Substitutions in an antibody Fv against a helix-turn-helix domain-containing protein

The target, a helix-turn-helix domain-containing protein or one domain of it: MSMDYKMSREEIEKLVNQVVLTANETANLLDVTTQRLHVLVKQGRLVPIKVVDRVSLYFREDVEKLAEELGDLRGKYRPYE

The starting Fv, with heavy (H:) and light (L:) chains each numbered sequentially: VH: EVQLQQSGPVLVKPGASVKISCKASGYDFTGYNMHWVRQSNGKSLEWIGRIFPSLDVISYKHNFKDKASLTVDKSSSTAYMELHSLTSEDSAVYYCARRQLQYWGQGTTLTVSS VL: QAVVTQESALTTSPGETVTLTCRSSTGAITEDVDVNWVQEKPDHLFTGLIAGTDERIPGVPARFSGSLIGDKAALTITGAQTEDEAIYFCALLIKDTLVFGGGTKLTVL

Computed backbone of the complex, before any changes:
């Protein structure tokens, strides 16, 4: 199957690993418990991009926006100044 | 079973840099935040920053952003904190602590003395 | 900068229920603030007790519980034991900073 935009498998894998977070990765980025994360999702404060059974995936940008709303100003690899 | 083993005590002169290690075992190292905390004069605890090895996410308390540098070596399951431009006010016991502050290292005593 | 305040010392007896509190200078501690409780025993032995305000960390005795009471966070030890003699710290994630309280020295006589 040919795509209009050509990315190698390696490029796709790198992109997905950077922008798609598991529940565990999301909890670590927010620095909250997994149970707290489930509450935030149930409240609609974070919407997963995909859910299959017990597996939830999140868009990293959405998680970072929630971190700001919770009063957590964590950014990228580097702290604010 | 979870263990965080820190490097031994350090005595340095003002202006020096030091690198403290925290070797993790008994869990999936890359899957958890590692926090760094110091305790001065055996009393107050002060958060320095954290690193999430899986995504290379690093956060610092504002007053430590130029004092501390956090890194990891995933192949050895070891976290590092380098402290720069040390003064006597940096003398403290430094701890690594895993996500949710559940497990702590034994502490590394840093003495900065002229 | 936020200041987190705890009782400096409390005394209890074996079998008694004791509650340690944790308050923030920035206002009420709400469900939007994750609270951690940590125990320090002699010779710098730190262990986590409570995360997410009320979630007991696996392996922690059931006598330890966390809650919000009024505008404070609380650690309750129901039926204190002599081995509970320790210093207890709360830590709050406020904005992008973990802020520790000054610690409460609990004596069990």
């Amino acid at each position: 199957m040919s795509m209009d935009y050509k990315m190698s498998r390696e490029e796709i894998e790198k992109l997905v690993n950077q922008v798609v977070l598991t529940a565990n990765e999301t909890a670590n980025l927010l620095d909250v418990t997994t149970q707290r994360l489930h509450v935030l999702v149930k409240q609609g404060r974070l919407v997963p991009i995909k859910v299959v059974d017990r597996v939830s995936l999140y868009f990293r940008e959405d998680v970072e926006k929630l971190a700001e709303e919770l009063g957590d100003l964590r950014g990228k690899y580097r702290p604010y100044e | 079973e979870v263990q965080l083993q820190q490097s031994g005590p350090v005595l340095v002169k003002p202006g020096a840099s030091v690198k403290i290690s925290c070797k993790a075992s008994g869990y999936d190292f890359t899957g958890y935040n590692m926090h760094w905390v110091r305790q001065s004069n055996g009393k107050s605890l002060e958060w320095i920053g954290r690193i999430f090895p899986s995504l290379d996410v690093i956060s610092y308390k504002h007053n430590f952003k130029d004092k501390a540098s956090l890194t990891v070596d995933k192949s050895s399951s070891t976290a590092y904190m380098e402290l720069h431009s040390l003064t006597s006010e940096d003398s403290a016991v430094y701890y690594c602590a895993r996500r949710q502050l559940q497990y702590w290292g034994q502490g590394t005593t840093l003495t900065v003395s002229s | 900068q936020a200041v987190v305040t705890q009782e400096s010392a409390l005394t209890t007896s074996p079998g008694e229920t004791v509650t340690l509190t944790c308050r923030s200078s920035t206002g009420a501690i709400t469900e939007d603030v994750d609270v951690n409780w940590v125990q320090e025993k002699p010779d710098h032995l730190f262990t986590g007790l409570i995360a997410g305000t009320d979630e007991r960390i696996p392996g922690v005795p059931a006598r330890f519980s966390g809650s919000l009471i009024g505008d404070k966070a609380a650690l309750t030890i129901t039926g204190a034991q002599t081995e509970d003699e320790a210093i207890y710290f709360c830590a709050l994630l406020i904005k992008d900073t973990l802020v520790f309280g000054g610690g409460t020295k609990l004596t069990v006589l």

All structures here were modeled, so every effect on binding is a prediction, not a measurement.

1. When H:N33S was introduced into the starting design, predicted binding declined. In CDR-H1, H:N33 had packed against target N28 and hydrogen-bonded to both its backbone and target D31. Serine still bonded to target N28 but gave up those contacts, and the pose shifted. The shorter side chain probably could not span both residues, and it was not kept.

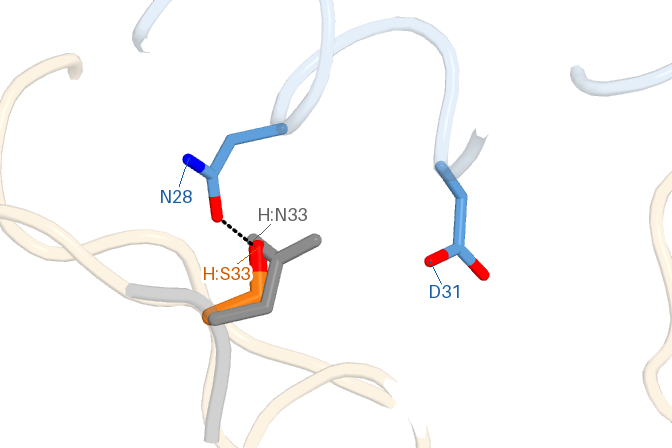
H:N33S beside target N28 and D31, with the old side chain gray, the new one orange and target residues blue. Only one of the repeated predictions is pictured each time, with dashes for its possible hydrogen bonds; the text goes by what most predictions agree on, which may be fewer bonds.

2. Following H:N33Y+H:I58M, the Fv was predicted to bind far more weakly. No reliable pose emerged, so there were no new contacts to read. H:I58 in CDR-H2 had made no steady target contact, which made the bulky tyrosine the likelier cause, although this candidate could not separate the two. The starting design stayed in place.

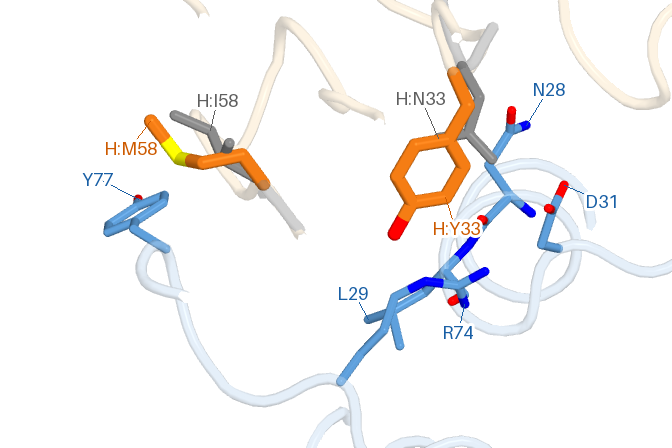
H:N33Y+H:I58M laid onto the earlier pose, with target N28, L29, D31, R74 and Y77.

3. L:V33N was evaluated for its effect on binding, and the prediction was favorable. The valine in CDR-L1 had no consistent contact with the target, and the asparagine only grazed target R74. A polar amide may suit that charged neighborhood better, but so faint a contact does not really explain the gain. This candidate became the best design so far.

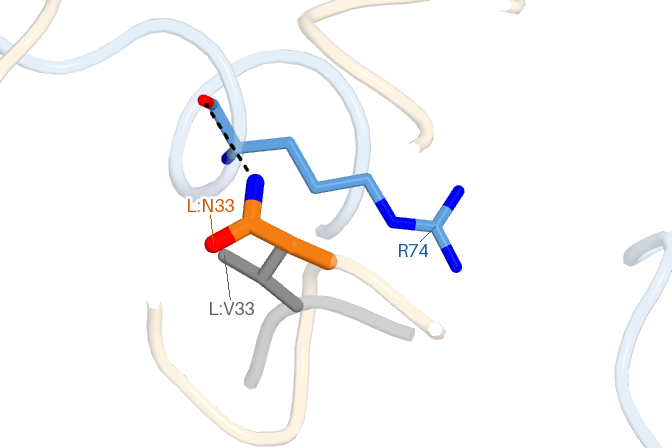
L:V33N beside target R74.

4. When H:N33D was introduced into the best design so far, predicted binding fell sharply. Aspartate is close to asparagine in shape, but it replaced a hydrogen-bond donor with a negative charge next to target D31. Its main chain still bonded to target N28, while bonds from H:H35 to target D31 and from H:R99 to the backbone of target V32 disappeared. Repulsion between the carboxylates probably unsettled the site, and the substitution was dropped.

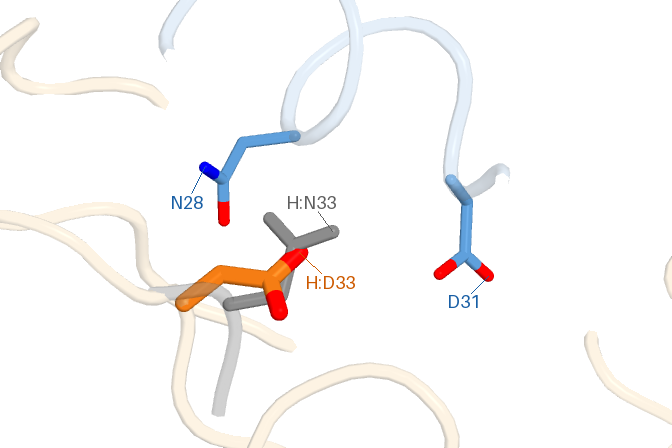
H:N33D beside target N28 and D31.

5. Following H:N33Y alone, modeled binding was far weaker, and again no credible pose formed. Tyrosine was thus enough to cause a loss like that of candidate 2 without H:I58M. The space that asparagine filled against target N28 and D31 appeared too tight for an aromatic ring, so H:N33 stayed.

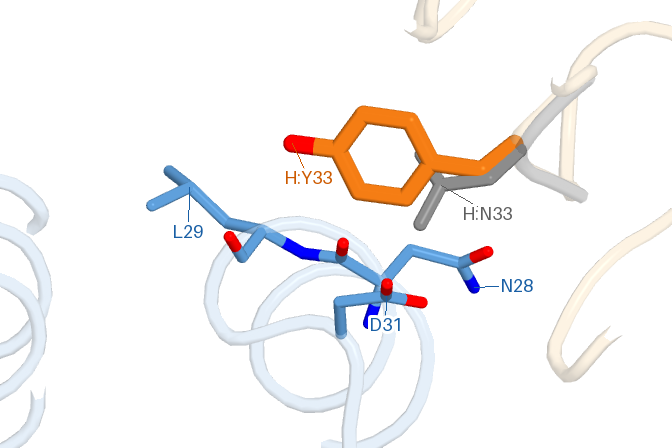
H:N33Y laid onto the earlier pose, with target N28, L29 and D31.

6. H:F52T+H:S54Y+L:N33R was evaluated, and the prediction was strongly unfavorable. In CDR-H2, H:F52 had lain against target E25 and N28, and H:S54 had hydrogen-bonded to target E25. The candidate removed that ring, enlarged its small neighbor and put a positive charge at L:33, near target R74. Any of these could have hurt, but the complex could not be modeled with confidence and none was isolated. All were discarded.

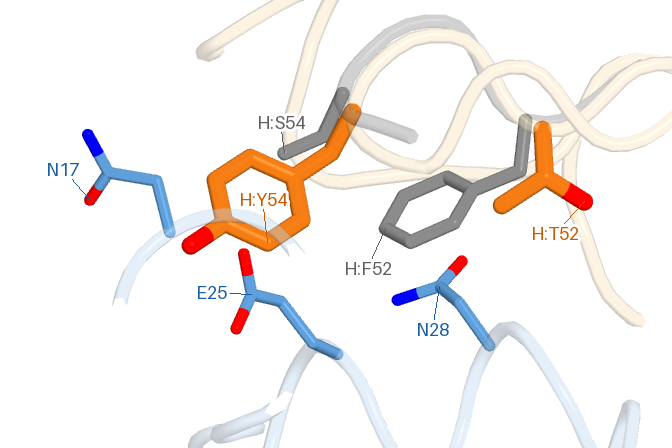
H:S54Y+H:F52T laid onto the earlier pose, with target N17, E25 and N28.

7. When H:N33T+L:K95G was introduced, predicted binding held about steady. Like serine, threonine bonded to target N28 but lost the packing and the bond to target D31. In CDR-L3, L:K95 had rested against target G75, whereas glycine only brushed target G71, R74 and G75. Either threonine was better tolerated than serine or the glycine offset its cost; the contacts did not say which. The best design so far was unchanged.

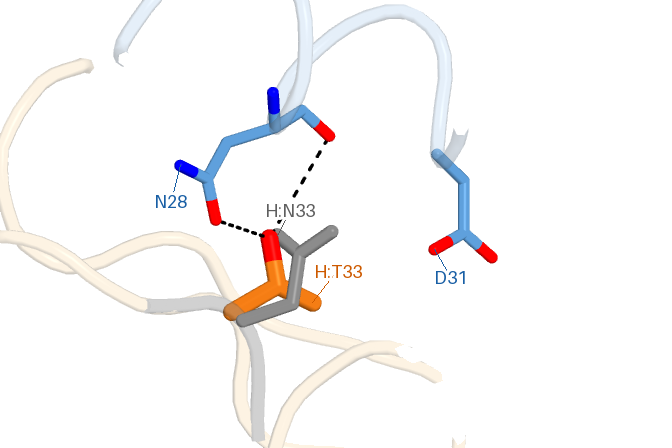
H:N33T beside target N28 and D31.

8. Following H:I58T+H:R99H, the Fv was predicted to bind more strongly. H:58 made no steady contact as either residue. In CDR-H3, histidine gave up the arginine's hydrogen bond to target N24, but kept the packing on target N28 and the bond to the backbone of target V32. It also bonded to target N28 and packed against target D31. H:V57 gained contact with target L29, while H:N33 and H:H35 lost their bonds to target D31, which were evidently dispensable here. The compact ring plausibly fitted better, though it was not tested alone. Both substitutions were carried forward.

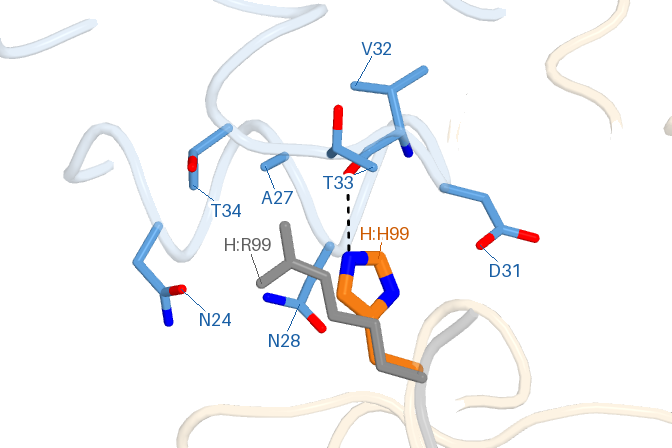
H:R99H among target N24, A27, N28, D31, V32, T33 and T34.

9. H:F52G+H:L55R+L:G27D was evaluated, and the predicted effect was a large loss of binding. No dependable pose was found. Glycine removed the ring that had covered target E25 and N28, and arginine replaced a CDR-H2 leucine that had packed on target L21 and R60, possibly bringing like charges together. L:G27 in CDR-L1 had only skimmed target R78 and Y80. Lost CDR-H2 packing was a reasonable but unproven explanation, and nothing was kept.

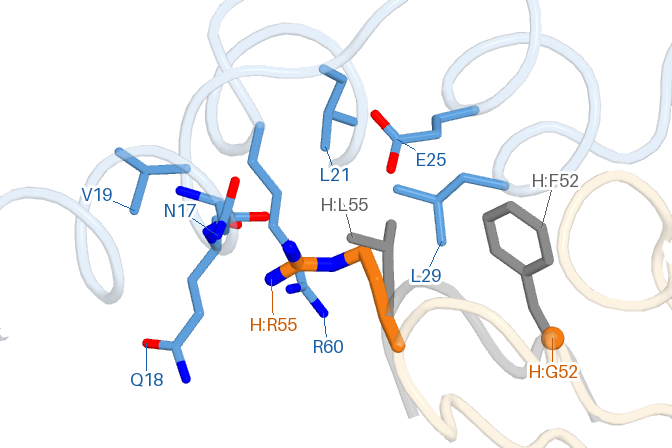
H:L55R+H:F52G laid onto the earlier pose, with target N17, Q18, V19, L21, E25, L29 and R60.

10. When H:F52Y+H:V57D was introduced, modeled binding stayed about the same. Tyrosine packed on target E25 and N28 as phenylalanine had, suggesting that the ring was what mattered. H:D57 kept the valine's contact with target L29 and added a salt bridge to target R60. However, H:R50 lost its bonds to the backbone of target N28 and L29, and H:L55 moved from target L21 to L29. Gains and losses may have canceled, and the pair was not adopted.

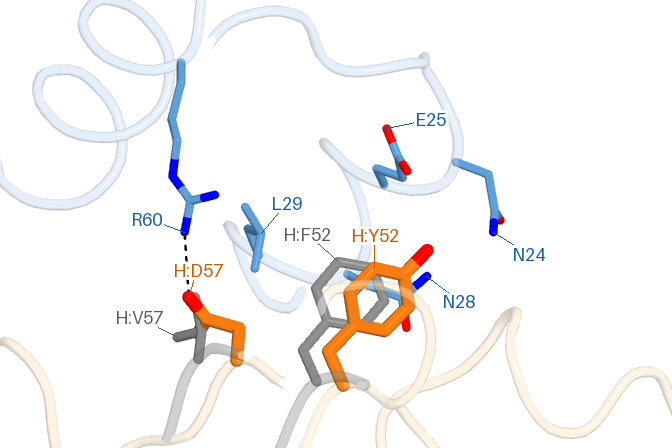
H:F52Y+H:V57D with target N24, E25, N28, L29 and R60.

11. Following H:N33T+H:H99Q, the Fv was expected to bind more weakly. Glutamine preserved the histidine's hydrogen bonds but not its packing on target D31, and threonine again failed to pack on target N28. Farther away, L:R23 and L:S24 lost touch with target Y80. Since H:N33T had been part of a neutral candidate, suspicion fell on the loss of the histidine ring, although the backgrounds differed. Neither substitution was retained.

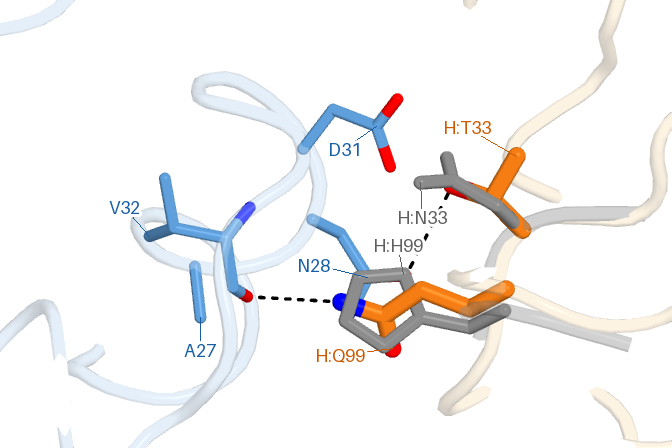
H:H99Q+H:N33T with target A27, N28, D31 and V32.

12. L:D34W was evaluated, and the prediction was unfavorable. This CDR-L1 aspartate had packed on target V32 and formed salt bridges with target R36 and R74. Tryptophan packed on target V32 and R36 but could not pair with their surrounding charges, and the main-chain bond from L:E31 to target R36 was lost too. A small acid apparently suited this basic patch better than a large ring, so L:D34 stayed.

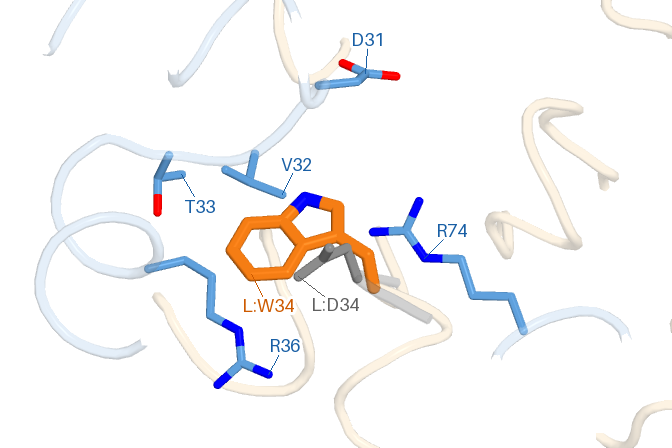
L:D34W with target D31, V32, T33, R36 and R74.

13. When H:L55P+L:D34I+L:L93K was introduced, predicted binding dropped steeply. Proline lost the leucine's packing on target L21 and scarcely reached target R60, while isoleucine, like tryptophan, forfeited the salt bridges at L:34. In CDR-L3, L:L93 had packed on target D31 and R74; lysine kept the former contact and bonded to the backbone of target L30. The pose shifted, and H:S54 let go of target E25. The losses at H:55 and L:34 probably outweighed any benefit from lysine, and the set was rejected.

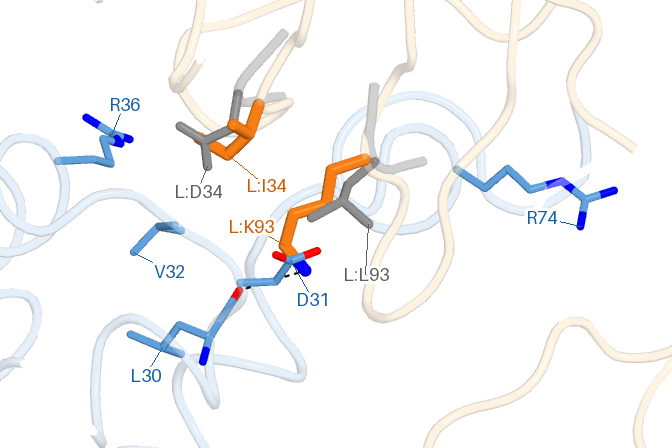
L:D34I+L:L93K with target L30, D31, V32, R36 and R74.

14. Following H:L55Y+L:E31D, modeled binding was much weaker. The local contacts looked sound: tyrosine still packed on target L21, trading target R60 for packing and a hydrogen bond with target E25, and L:D31 kept the main-chain bond to target R36. H:R50 even gained a salt bridge to target D31. Yet bonds were lost from H:S54 to target E25, H:H99 to target N28 and H:Q100 to the backbone of target D31. The larger ring may have displaced the heavy-chain loops, though the shorter acid could also have contributed. The pair was set aside.

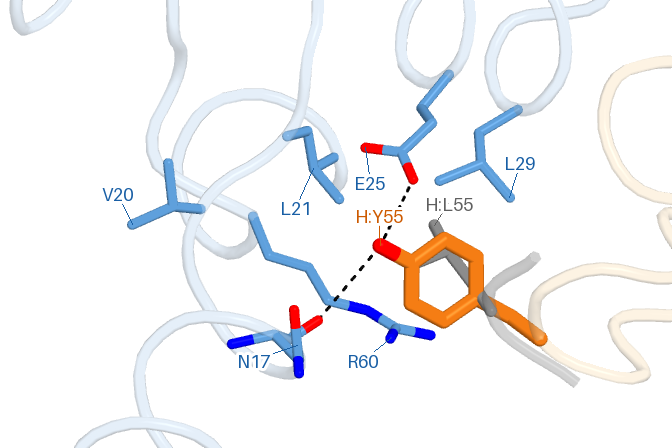
H:L55Y with target N17, V20, L21, E25, L29 and R60.

15. H:G31D+L:L93R+L:D96R was evaluated, and the prediction was favorable. H:D31 in CDR-H1 kept the glycine's main-chain bonds to target N24 and N28. L:R93 packed on target D31 and L70 and bonded to the backbone of target L30, D31 and L70. In the same loop, L:D96 had made no steady contact, but arginine formed salt bridges with target E64 and E68, bonded to the backbone of target E64 and packed on target A67 and E68. The pose shifted, bringing L:N33 to the backbone of target G71 and releasing target Y80. Matching positive charges to an acidic helix and backbone carbonyls likely drove the gain, although no substitution was isolated. All three were kept.

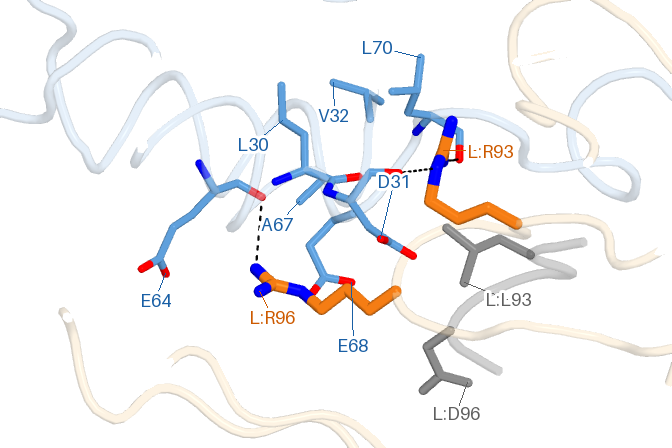
L:L93R+L:D96R with target L30, D31, V32, E64, A67, E68 and L70.

Candidate 15 was the best design overall, with a confidently modeled interface and far stronger predicted binding than the start. It carried H:G31D+H:I58T+H:R99H+L:V33N+L:L93R+L:D96R: VH: EVQLQQSGPVLVKPGASVKISCKASGYDFTDYNMHWVRQSNGKSLEWIGRIFPSLDVTSYKHNFKDKASLTVDKSSSTAYMELHSLTSEDSAVYYCARHQLQYWGQGTTLTVSS VL: QAVVTQESALTTSPGETVTLTCRSSTGAITEDNDVNWVQEKPDHLFTGLIAGTDERIPGVPARFSGSLIGDKAALTITGAQTEDEAIYFCALRIKRTLVFGGGTKLTVL

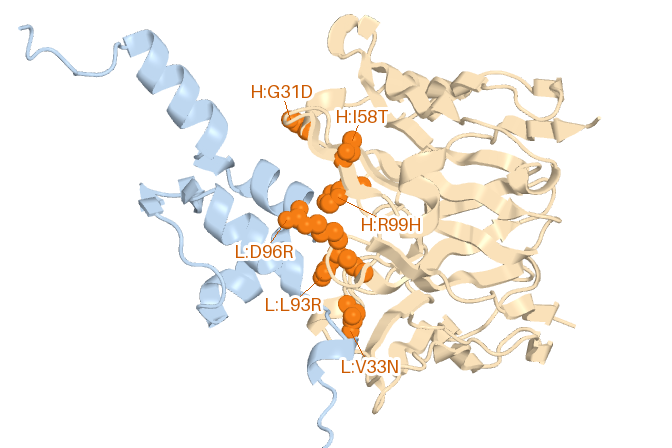
The final complex, with the target pale blue, the Fv pale orange and side chains that differ from the start as orange spheres.

The predictions favored a close, polar fit around target N28 through T33. That meant a compact, neutral asparagine at H:33, histidine at H:99, and backbone hydrogen bonds supplied by H:R50 and H:Q100. Beside this center, they favored an aromatic ring at H:52 against target E25 and N28, and leucine at H:55 against target L21.

On the light chain, the predictions favored matching the target's charges. Acidic L:E31 and L:D32 met the patch formed by target R36 and R45, while arginines at L:93 and L:96 met the backbone near target D31 and the acidic E64 and E68. Asparagine was preferred to valine at L:33, and aspartate to hydrophobic residues at L:34, although its salt bridges were absent from the final pose.

The clearest things to avoid were bulk or negative charge at H:33. Candidates that removed the H:52 ring or replaced H:L55 also had much weaker predicted binding, though always alongside other substitutions.